# Side-chain swaps in a nanobody against a head-tail joining protein

The target was the head-tail joining protein from Herbaspirillum.

Target sequence: MKLAEDLTTFFRDFGENAHWQPSTGGQALDVLVIFDNPDDLVLGDQLLVQNTSTIMYVTGSLPGLAEEEVLTINGVQWRVQQPPKAVEDGKLTVAQIIEA

Starting nanobody, numbered sequentially along the chain: QVQLQESGGGLVQAGGSLRLSCAASGRLSRFNGAGWYRQAPGKEREFVATIFGNFITRYADSVKGRFTISRDNAKNTVYLQMNSLKPEDTAVYYCAASSRFRLVDGVLAMEEPYWGQGTQVTVSS

Backbone model:
């Protein structure tokens, strides 16, 4: 009960919409994810900017999300780099993504 | 553009408690992650605690059960409650916050955080 409220607050306060059209077809999904956001923290002068990012989502909310799947976040396409991994006793899932 | 300022450090006897605070100049709610690190003289900066959101916490083994991290986005503040302090806890404590994160060896970690200036904690025997 309290965990569900904490998750709702977490994604409401920090989440961004990810749009996913599964490569296997079927209905597209729009899900709030915690997205590694480069706005404030990315660029120093001449520093190498990594095109990689990380998302965190409620486990099961992007069912079947896997390596090579493509998500759209803030108008940019991102490709899943490695199989998503569960954290927090399987309650949350994390995926590494690279700009497609 | 974001500045972090620690407070609450000082001198305390072993077995005592301190509560560190870290005030953010911008909206702390922009940062999904925050944490505390420390550096003793002659040593490298070491991880103490992190919090993602308001509840996903991790602690260094050396502080588990004694230290508690929390955050209050309405007050733009991150806290570290330190109980049962030991001389080994003597260090400069740094606050960190970031909107970036990654899995490092299966553990959630902040990436490229903003850092505070540090606050000295001294635990006398």
């Amino acid at each position: 009960m309290k965990l569900a409220e904490d998750l709702t607050t977490f994604f409401r306060d920090f989440g961004e919409n990810a749009h996913w059209q599964p490569s296997t077809g079927g209905q597209a999904l729009d899900v709030l994810v915690i997205f590694d956001n480069p706005d404030d923290l990315v660029l120093g002068d001449q520093l190498l900017v990594q095109n990689t990012s990380t998302i965190m989502y409620v486990t099961g909310s992007l069912p079947g999300l896997a390596e090579e799947e493509v998500l759209t976040i803030n108008g940019v396409q991102w490709r899943v780099q490695q199989p998503p991994k569960a954290v927090e006793d399987g309650k949350l899932t994390v995926a590494q993504i690279i700009e497609a | 553009q974001v500045q972090l300022q620690e407070s609450g450090g000082g001198l305390v006897q072993a077995g005592g408690s301190l509560r560190l605070s870290c005030a953010a100049s911008g909206r702390l709610s922009r940062f999904n992650g925050a944490g505390w690190y420390r550096q003793a003289p002659g040593k490298e900066r070491e991880f103490v605690a992190t919090i993602f959101g308001n509840f996903i916490t991790r602690y260094a083994d050396s502080v588990k059960g004694r230290f508690t991290i929390s955050r209050d986005n309405a007050k733009n503040t991150v806290y570290l409650q330190m109980n049962s302090l030991k001389p080994e806890d003597t260090a400069v404590y740094y606050c960190a916050a970031s909107s970036r994160f990654r899995l490092v060896d299966g553990v959630l970690a902040m990436e490229e955080p903003y850092w505070g200036q540090g606050t000295q904690v001294t635990v006398s025997s």

All structures and changes in binding described here were predicted by computation, and none was measured.

## V107->R

The first variant, V107->R, was expected to be a far stronger binder than the starting design. In the nanobody's CDR3, the valine had made no steady contact with the target. Arginine reached E88 and D89, neighboring acidic residues in a target loop, and formed salt bridges with both.

A long, positive side chain suits such a patch, which probably explained the gain. Elsewhere, binder L108 came to rest against E88, while binder R100 lost its packing on target D36. This variant became the current lead.

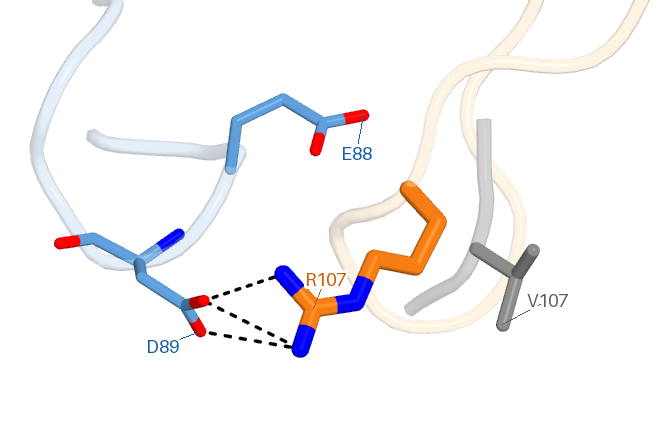
V107->R beside target E88 and D89, with the old binder laid onto the new pose, the old side chain in gray, the new one in orange and target residues in blue. Dashes in these pictures mark polar contacts in a single prediction; the text follows the consensus of the predictions, so the two can differ.

## G53->I + G106->I

With G53->I + G106->I, the prediction was a far weaker binder than the current lead. Binder G53, in CDR2, had only grazed target F10 and F14, while G106, in CDR3, had shared a backbone hydrogen bond with target E88.

The variant could not be placed reliably on the target, so there were no new contacts to read. Branched side chains may have crowded the interface or distorted turns that relied on glycine, but neither swap could be blamed alone.

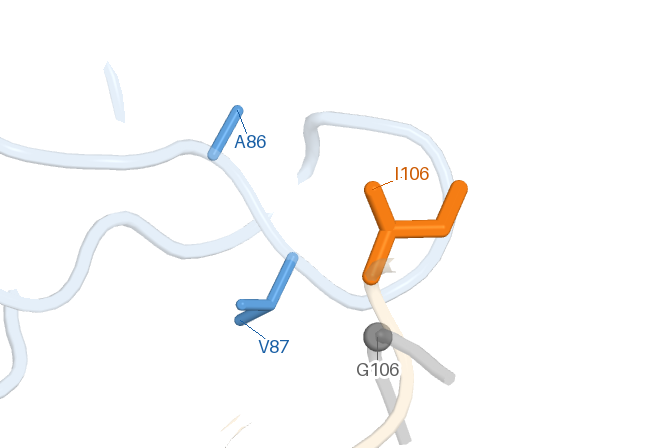
G106->I, shown with target A86 and V87.

## N54->D + F55->V

Next came N54->D + F55->V, both in CDR2, and a weaker binder was expected. Binder F55 had lain against L3, D6, L7 and F10 on a helical stretch of the target, and valine kept only D6. N54 had brushed target T9 and D13, whereas aspartate brushed only T9.

Lost hydrophobic contact was one possible cause, and a negative charge near D13 was another. The pair did not separate them.

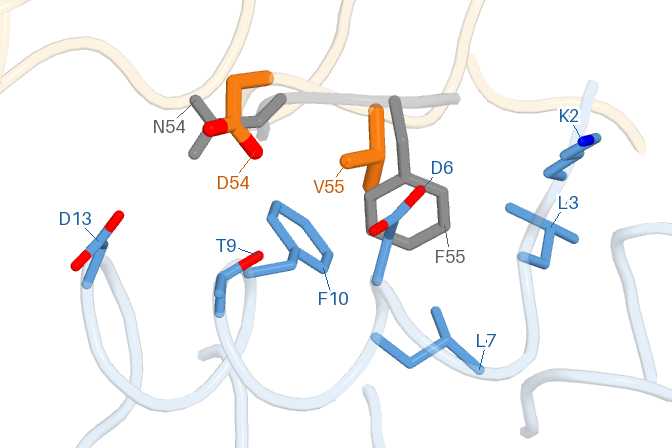
N54->D + F55->V, with target residues including L3, D6, L7, T9, F10 and D13.

## F101->K

The single swap F101->K was predicted to weaken binding greatly. This CDR3 phenylalanine had rested on the target's strand residues D36, T54 and M56, and its backbone had hydrogen-bonded to D36. With lysine, no trustworthy arrangement of the complex emerged. Even with an acidic residue nearby, a flexible, charged chain was apparently a poor substitute for a flat, nonpolar ring.

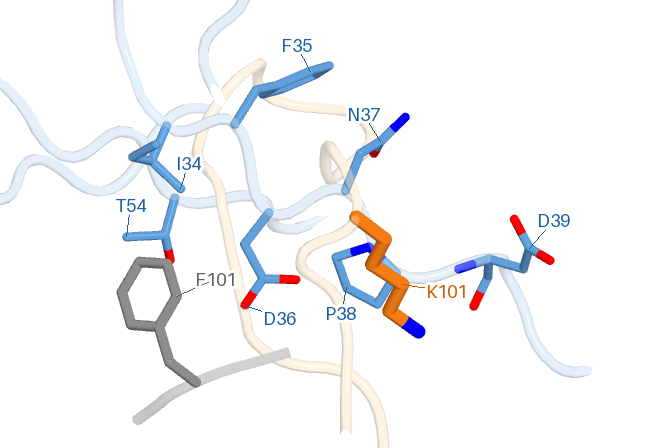
F101->K laid onto the earlier design's pose, with target I34 through D39 and T54.

## S29->Y + F55->D

S29->Y + F55->D was expected to make a much weaker binder. In the current lead, S29 of CDR1 had only skimmed target F14, while F55 had covered L3, D6, L7 and F10.

The variant's binding position was too uncertain to interpret. Aspartate would have put a negative charge against a mostly hydrophobic surface and near D6, a plausible penalty, although the tyrosine could also have contributed.

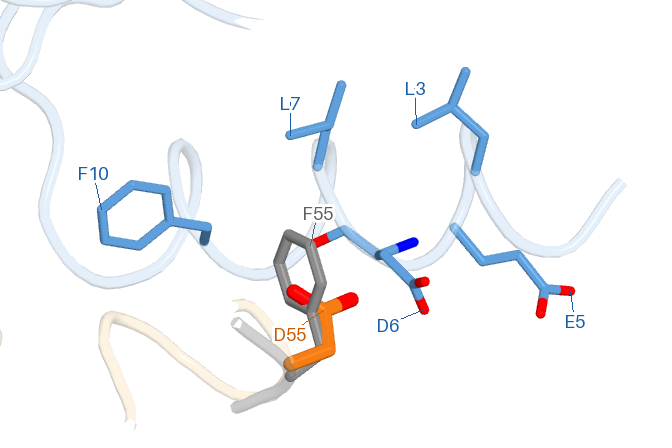
F55->D, with target L3, E5, D6, L7 and F10.

## N32->L

For N32->L, the expectation was a stronger binder. The CDR1 asparagine had contacted only target F14. Leucine kept that contact and added F10 and I34, spanning helical and strand residues.

The two side chains are similar in size, so the benefit likely came from replacing a polar amide with hydrocarbon among three nonpolar neighbors. A salt bridge between binder R58 and target E88 disappeared along the way. The current lead now carried N32->L + V107->R.

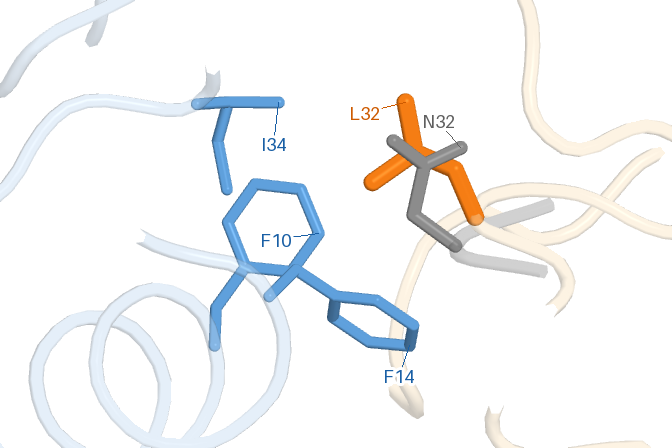
N32->L among target F10, F14 and I34.

## F31->V + R100->H

The variant F31->V + R100->H was expected to bind more weakly. Binder position 31 made only glancing contact with target F14, before and after. In CDR3, R100 had leaned on target D36 and P38 and formed a salt bridge with D36.

Histidine still touched D36 and hydrogen-bonded to it, and binder F101 regained a backbone hydrogen bond there, but the salt bridge and the P38 contact were gone. That suggested a cost to the shorter, mostly neutral histidine, without ruling out the valine.

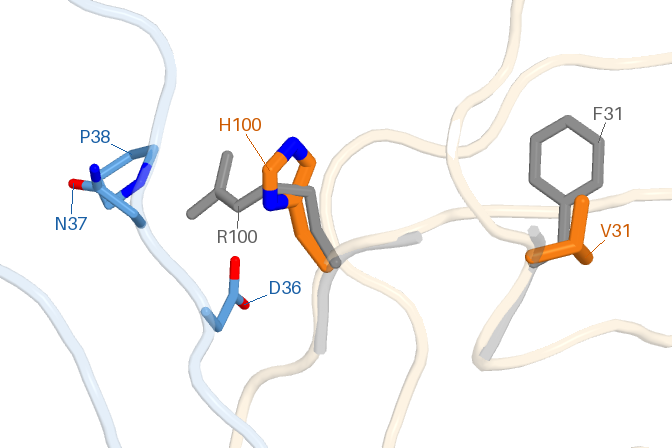
F31->V + R100->H, with target D36, N37 and P38.

## F101->Y

F101->Y left predicted binding about the same. The binder's phenylalanine had packed against target D36, T54 and M56. Tyrosine kept the packing on M56 and made a hydrogen bond to T54. The new polar contact may have offset the lost packing, and the current lead kept F101.

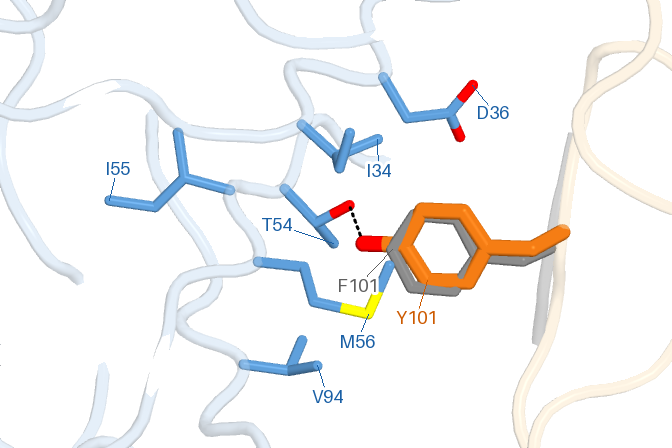
F101->Y, with target I34, D36, T54, I55, M56 and V94.

## L32->F + I56->V

A far weaker binder was expected from L32->F + I56->V. At binder position 32, phenylalanine retained target F10, F14 and I34 and added M56. Binder F101 also gained contact with I34 and a backbone hydrogen bond to D36. In CDR2, however, I56 had pressed against target F10 and E88, and valine scarcely reached E88.

Added contacts did not guarantee a better fit. The ring may have been too bulky, the valine too short, or both.

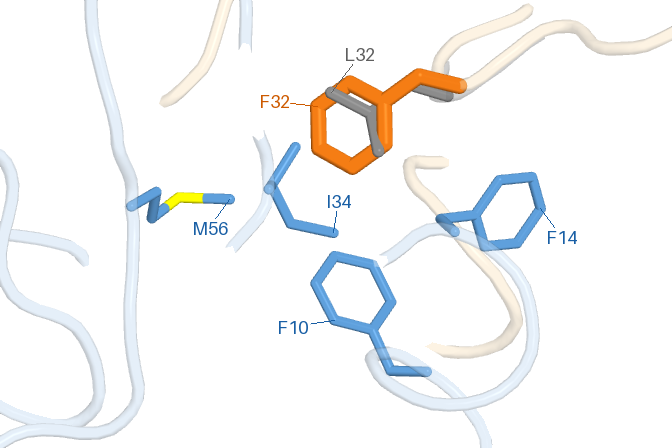
L32->F, with target F10, F14, I34 and M56.

## F55->V + G106->D

F55->V + G106->D was expected to be a stronger binder. Aspartate at binder position 106 preserved glycine's backbone hydrogen bond with target E88, and added a salt bridge with K85 and packing on V87. Valine at 55 touched D6, L7 and F10, as phenylalanine had in the current lead. Elsewhere, binder I56 traded target F10 for L92, F101 picked up I34, and R107 settled against E88.

The new charge pair was an appealing explanation, since F55->V had earlier been part of a variant predicted to be weaker. Neither swap was tested alone, though, and both joined the current lead.

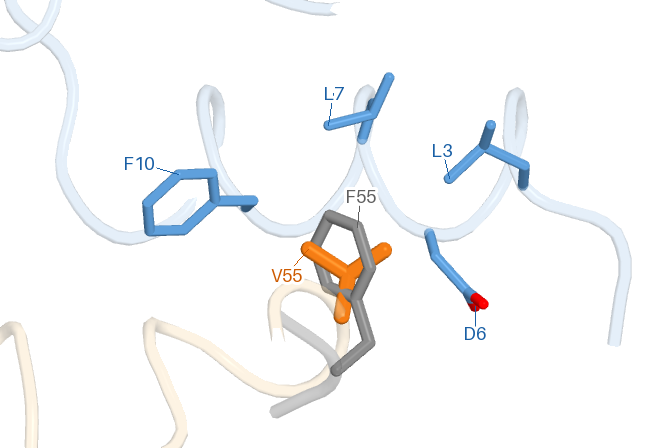
F55->V, with target L3, D6, L7 and F10.

## F101->S + R107->Y

Predicted binding fell sharply with F101->S + R107->Y. Binder F101 had covered target I34, D36, T54 and M56, whereas serine hardly met D36. Tyrosine at 107 lay against E88 and D89 and hydrogen-bonded to D89, but could not form arginine's salt bridges.

CDR2 loosened too, as V55 lost target L7 and F10, and I56 lost L92. Removing a hydrophobic anchor and a charged one together probably accounted for the drop.

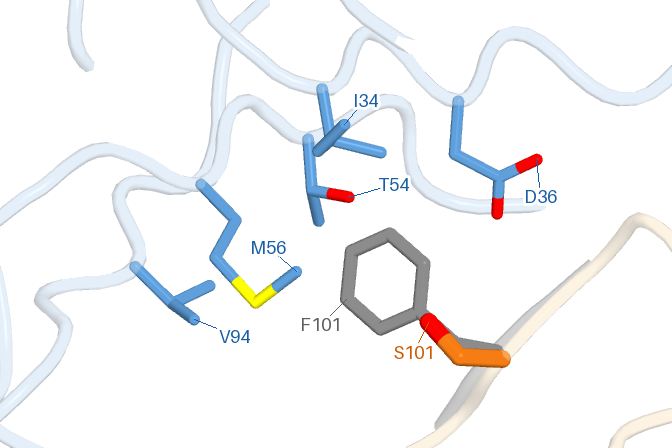
F101->S, with target I34, D36, T54, M56 and V94.

## F101->H

F101->H was expected to give a weaker binder. Of phenylalanine's four target partners, histidine held on to D36 and lost I34, T54 and M56. Its ring is smaller and more polar. Taken with the lysine, tyrosine and serine variants, this suggested that the site preferred a large, mostly nonpolar aromatic ring.

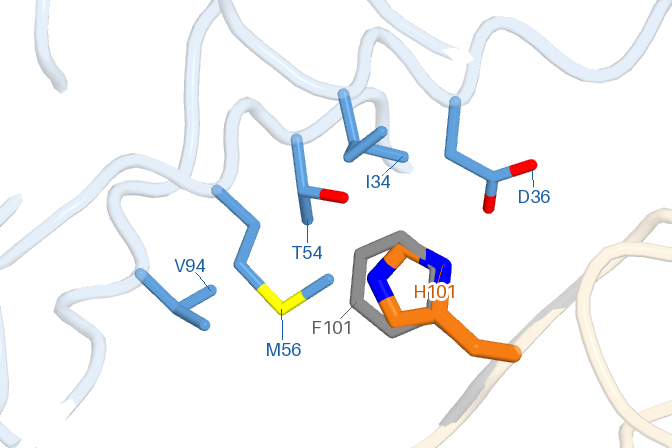
F101->H, with target I34, D36, T54, M56 and V94.

## G53->E

With G53->E, a much weaker binder was expected. Glutamate packed against target F10 and F14, which the binder's glycine had merely skirted. Meanwhile, binder L32 lost F14, F52 lost F10, and F101 lost I34.

The charged side chain seemed to intrude on a hydrophobic cluster and displace better partners. The earlier variant containing G53->I was also consistent with there being little room here.

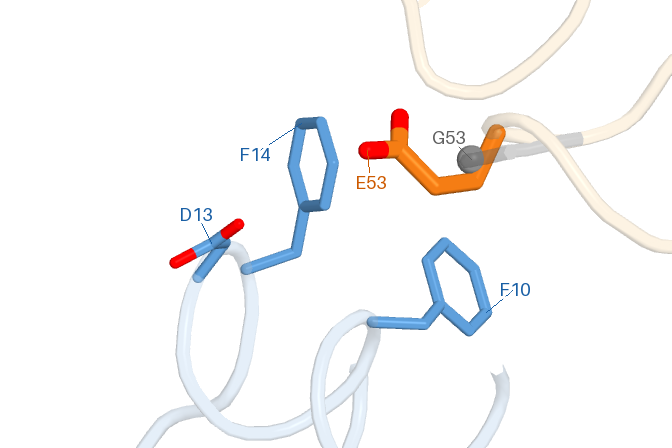
G53->E, with target F10, D13 and F14.

## F52->I

The CDR2 swap F52->I was predicted to produce a far weaker binder. Both side chains contacted target F10, and the losses appeared in CDR3, where F101 left target I34 and M56, and L103 left V94. The ring may have helped seat the nanobody so that both loops could engage.

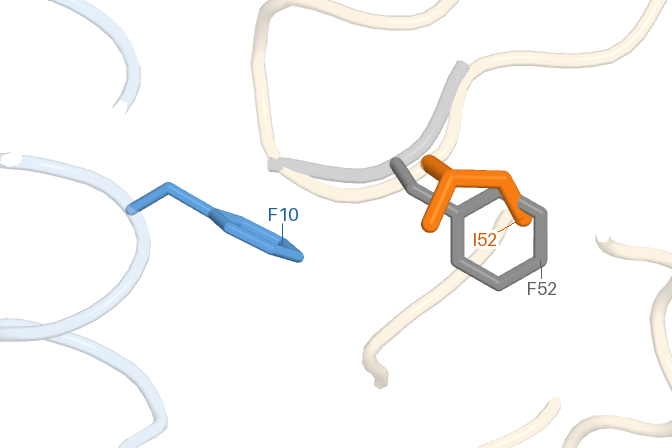
F52->I beside target F10.

## F52->L

F52->L was expected to weaken binding greatly as well. Leucine still touched target F10, but binder V55 lost L7, D106 lost V87, and R107 lost its packing on E88. These scattered changes did not fully explain so large an effect. Since two differently branched side chains fared poorly, aromatic shape seemed to matter beyond hydrophobicity.

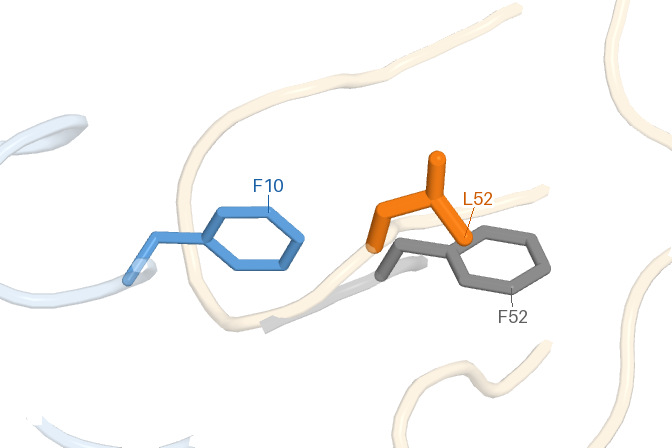
F52->L beside target F10.

## R58->G

R58->G was expected to bind about as well as the current lead. By this stage the CDR2 arginine had no lasting contact with the target, and glycine made none either, which probably explained the indifference. The swap was not carried forward.

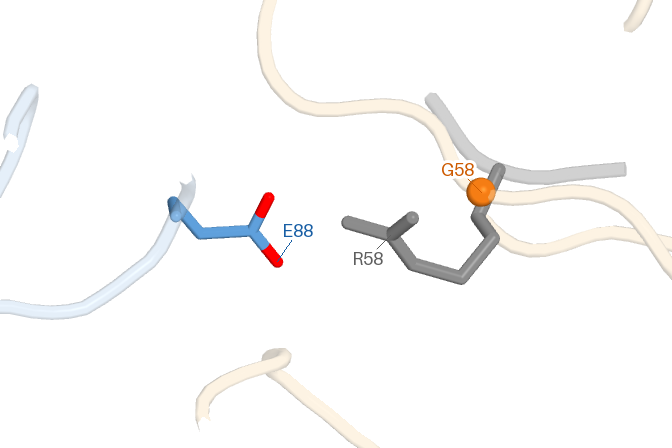
R58->G, shown with target E88.

## N32->L + F55->V + G106->D + V107->R

The best design overall carried these four swaps. It was expected to be a far stronger binder than the start, and its interface was modelled with confidence.

Final sequence: QVQLQESGGGLVQAGGSLRLSCAASGRLSRFLGAGWYRQAPGKEREFVATIFGNVITRYADSVKGRFTISRDNAKNTVYLQMNSLKPEDTAVYYCAASSRFRLVDDRLAMEEPYWGQGTQVTVSS

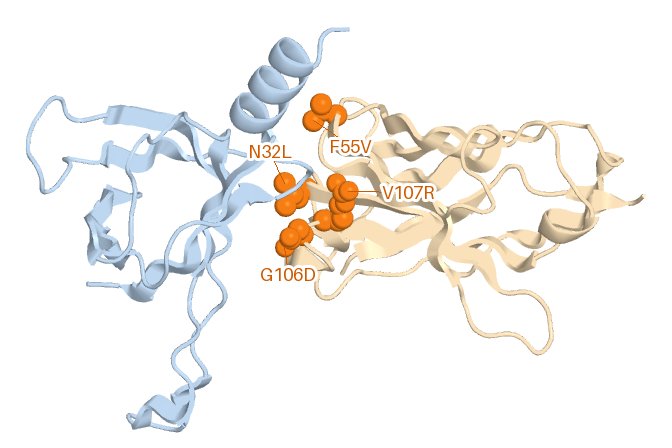
The whole final complex, with the target in pale blue, the binder in pale orange and the side chains that differ from the start as orange spheres.

Around target F10 and F14, the predictions favored a closely fitted nonpolar surface, with leucine at binder position 32, phenylalanine at 52 and glycine at 53. Valine at 55 and isoleucine at 56 completed the best design's CDR2 contacts. On the target's strands, they favored phenylalanine or tyrosine at binder position 101, with L103 and L108 providing further packing.

They also favored complementary charges, most clearly binder R107 against target E88 and D89. Paired swaps suggested the same for binder D106 against K85 and R100 against D36. The changes to avoid, by these predictions, were bulk or charge at 53, aliphatic replacements at 52, and small or charged residues at 101. Less certainly, they also disfavored aspartate at 54 or 55 and phenylalanine at 32.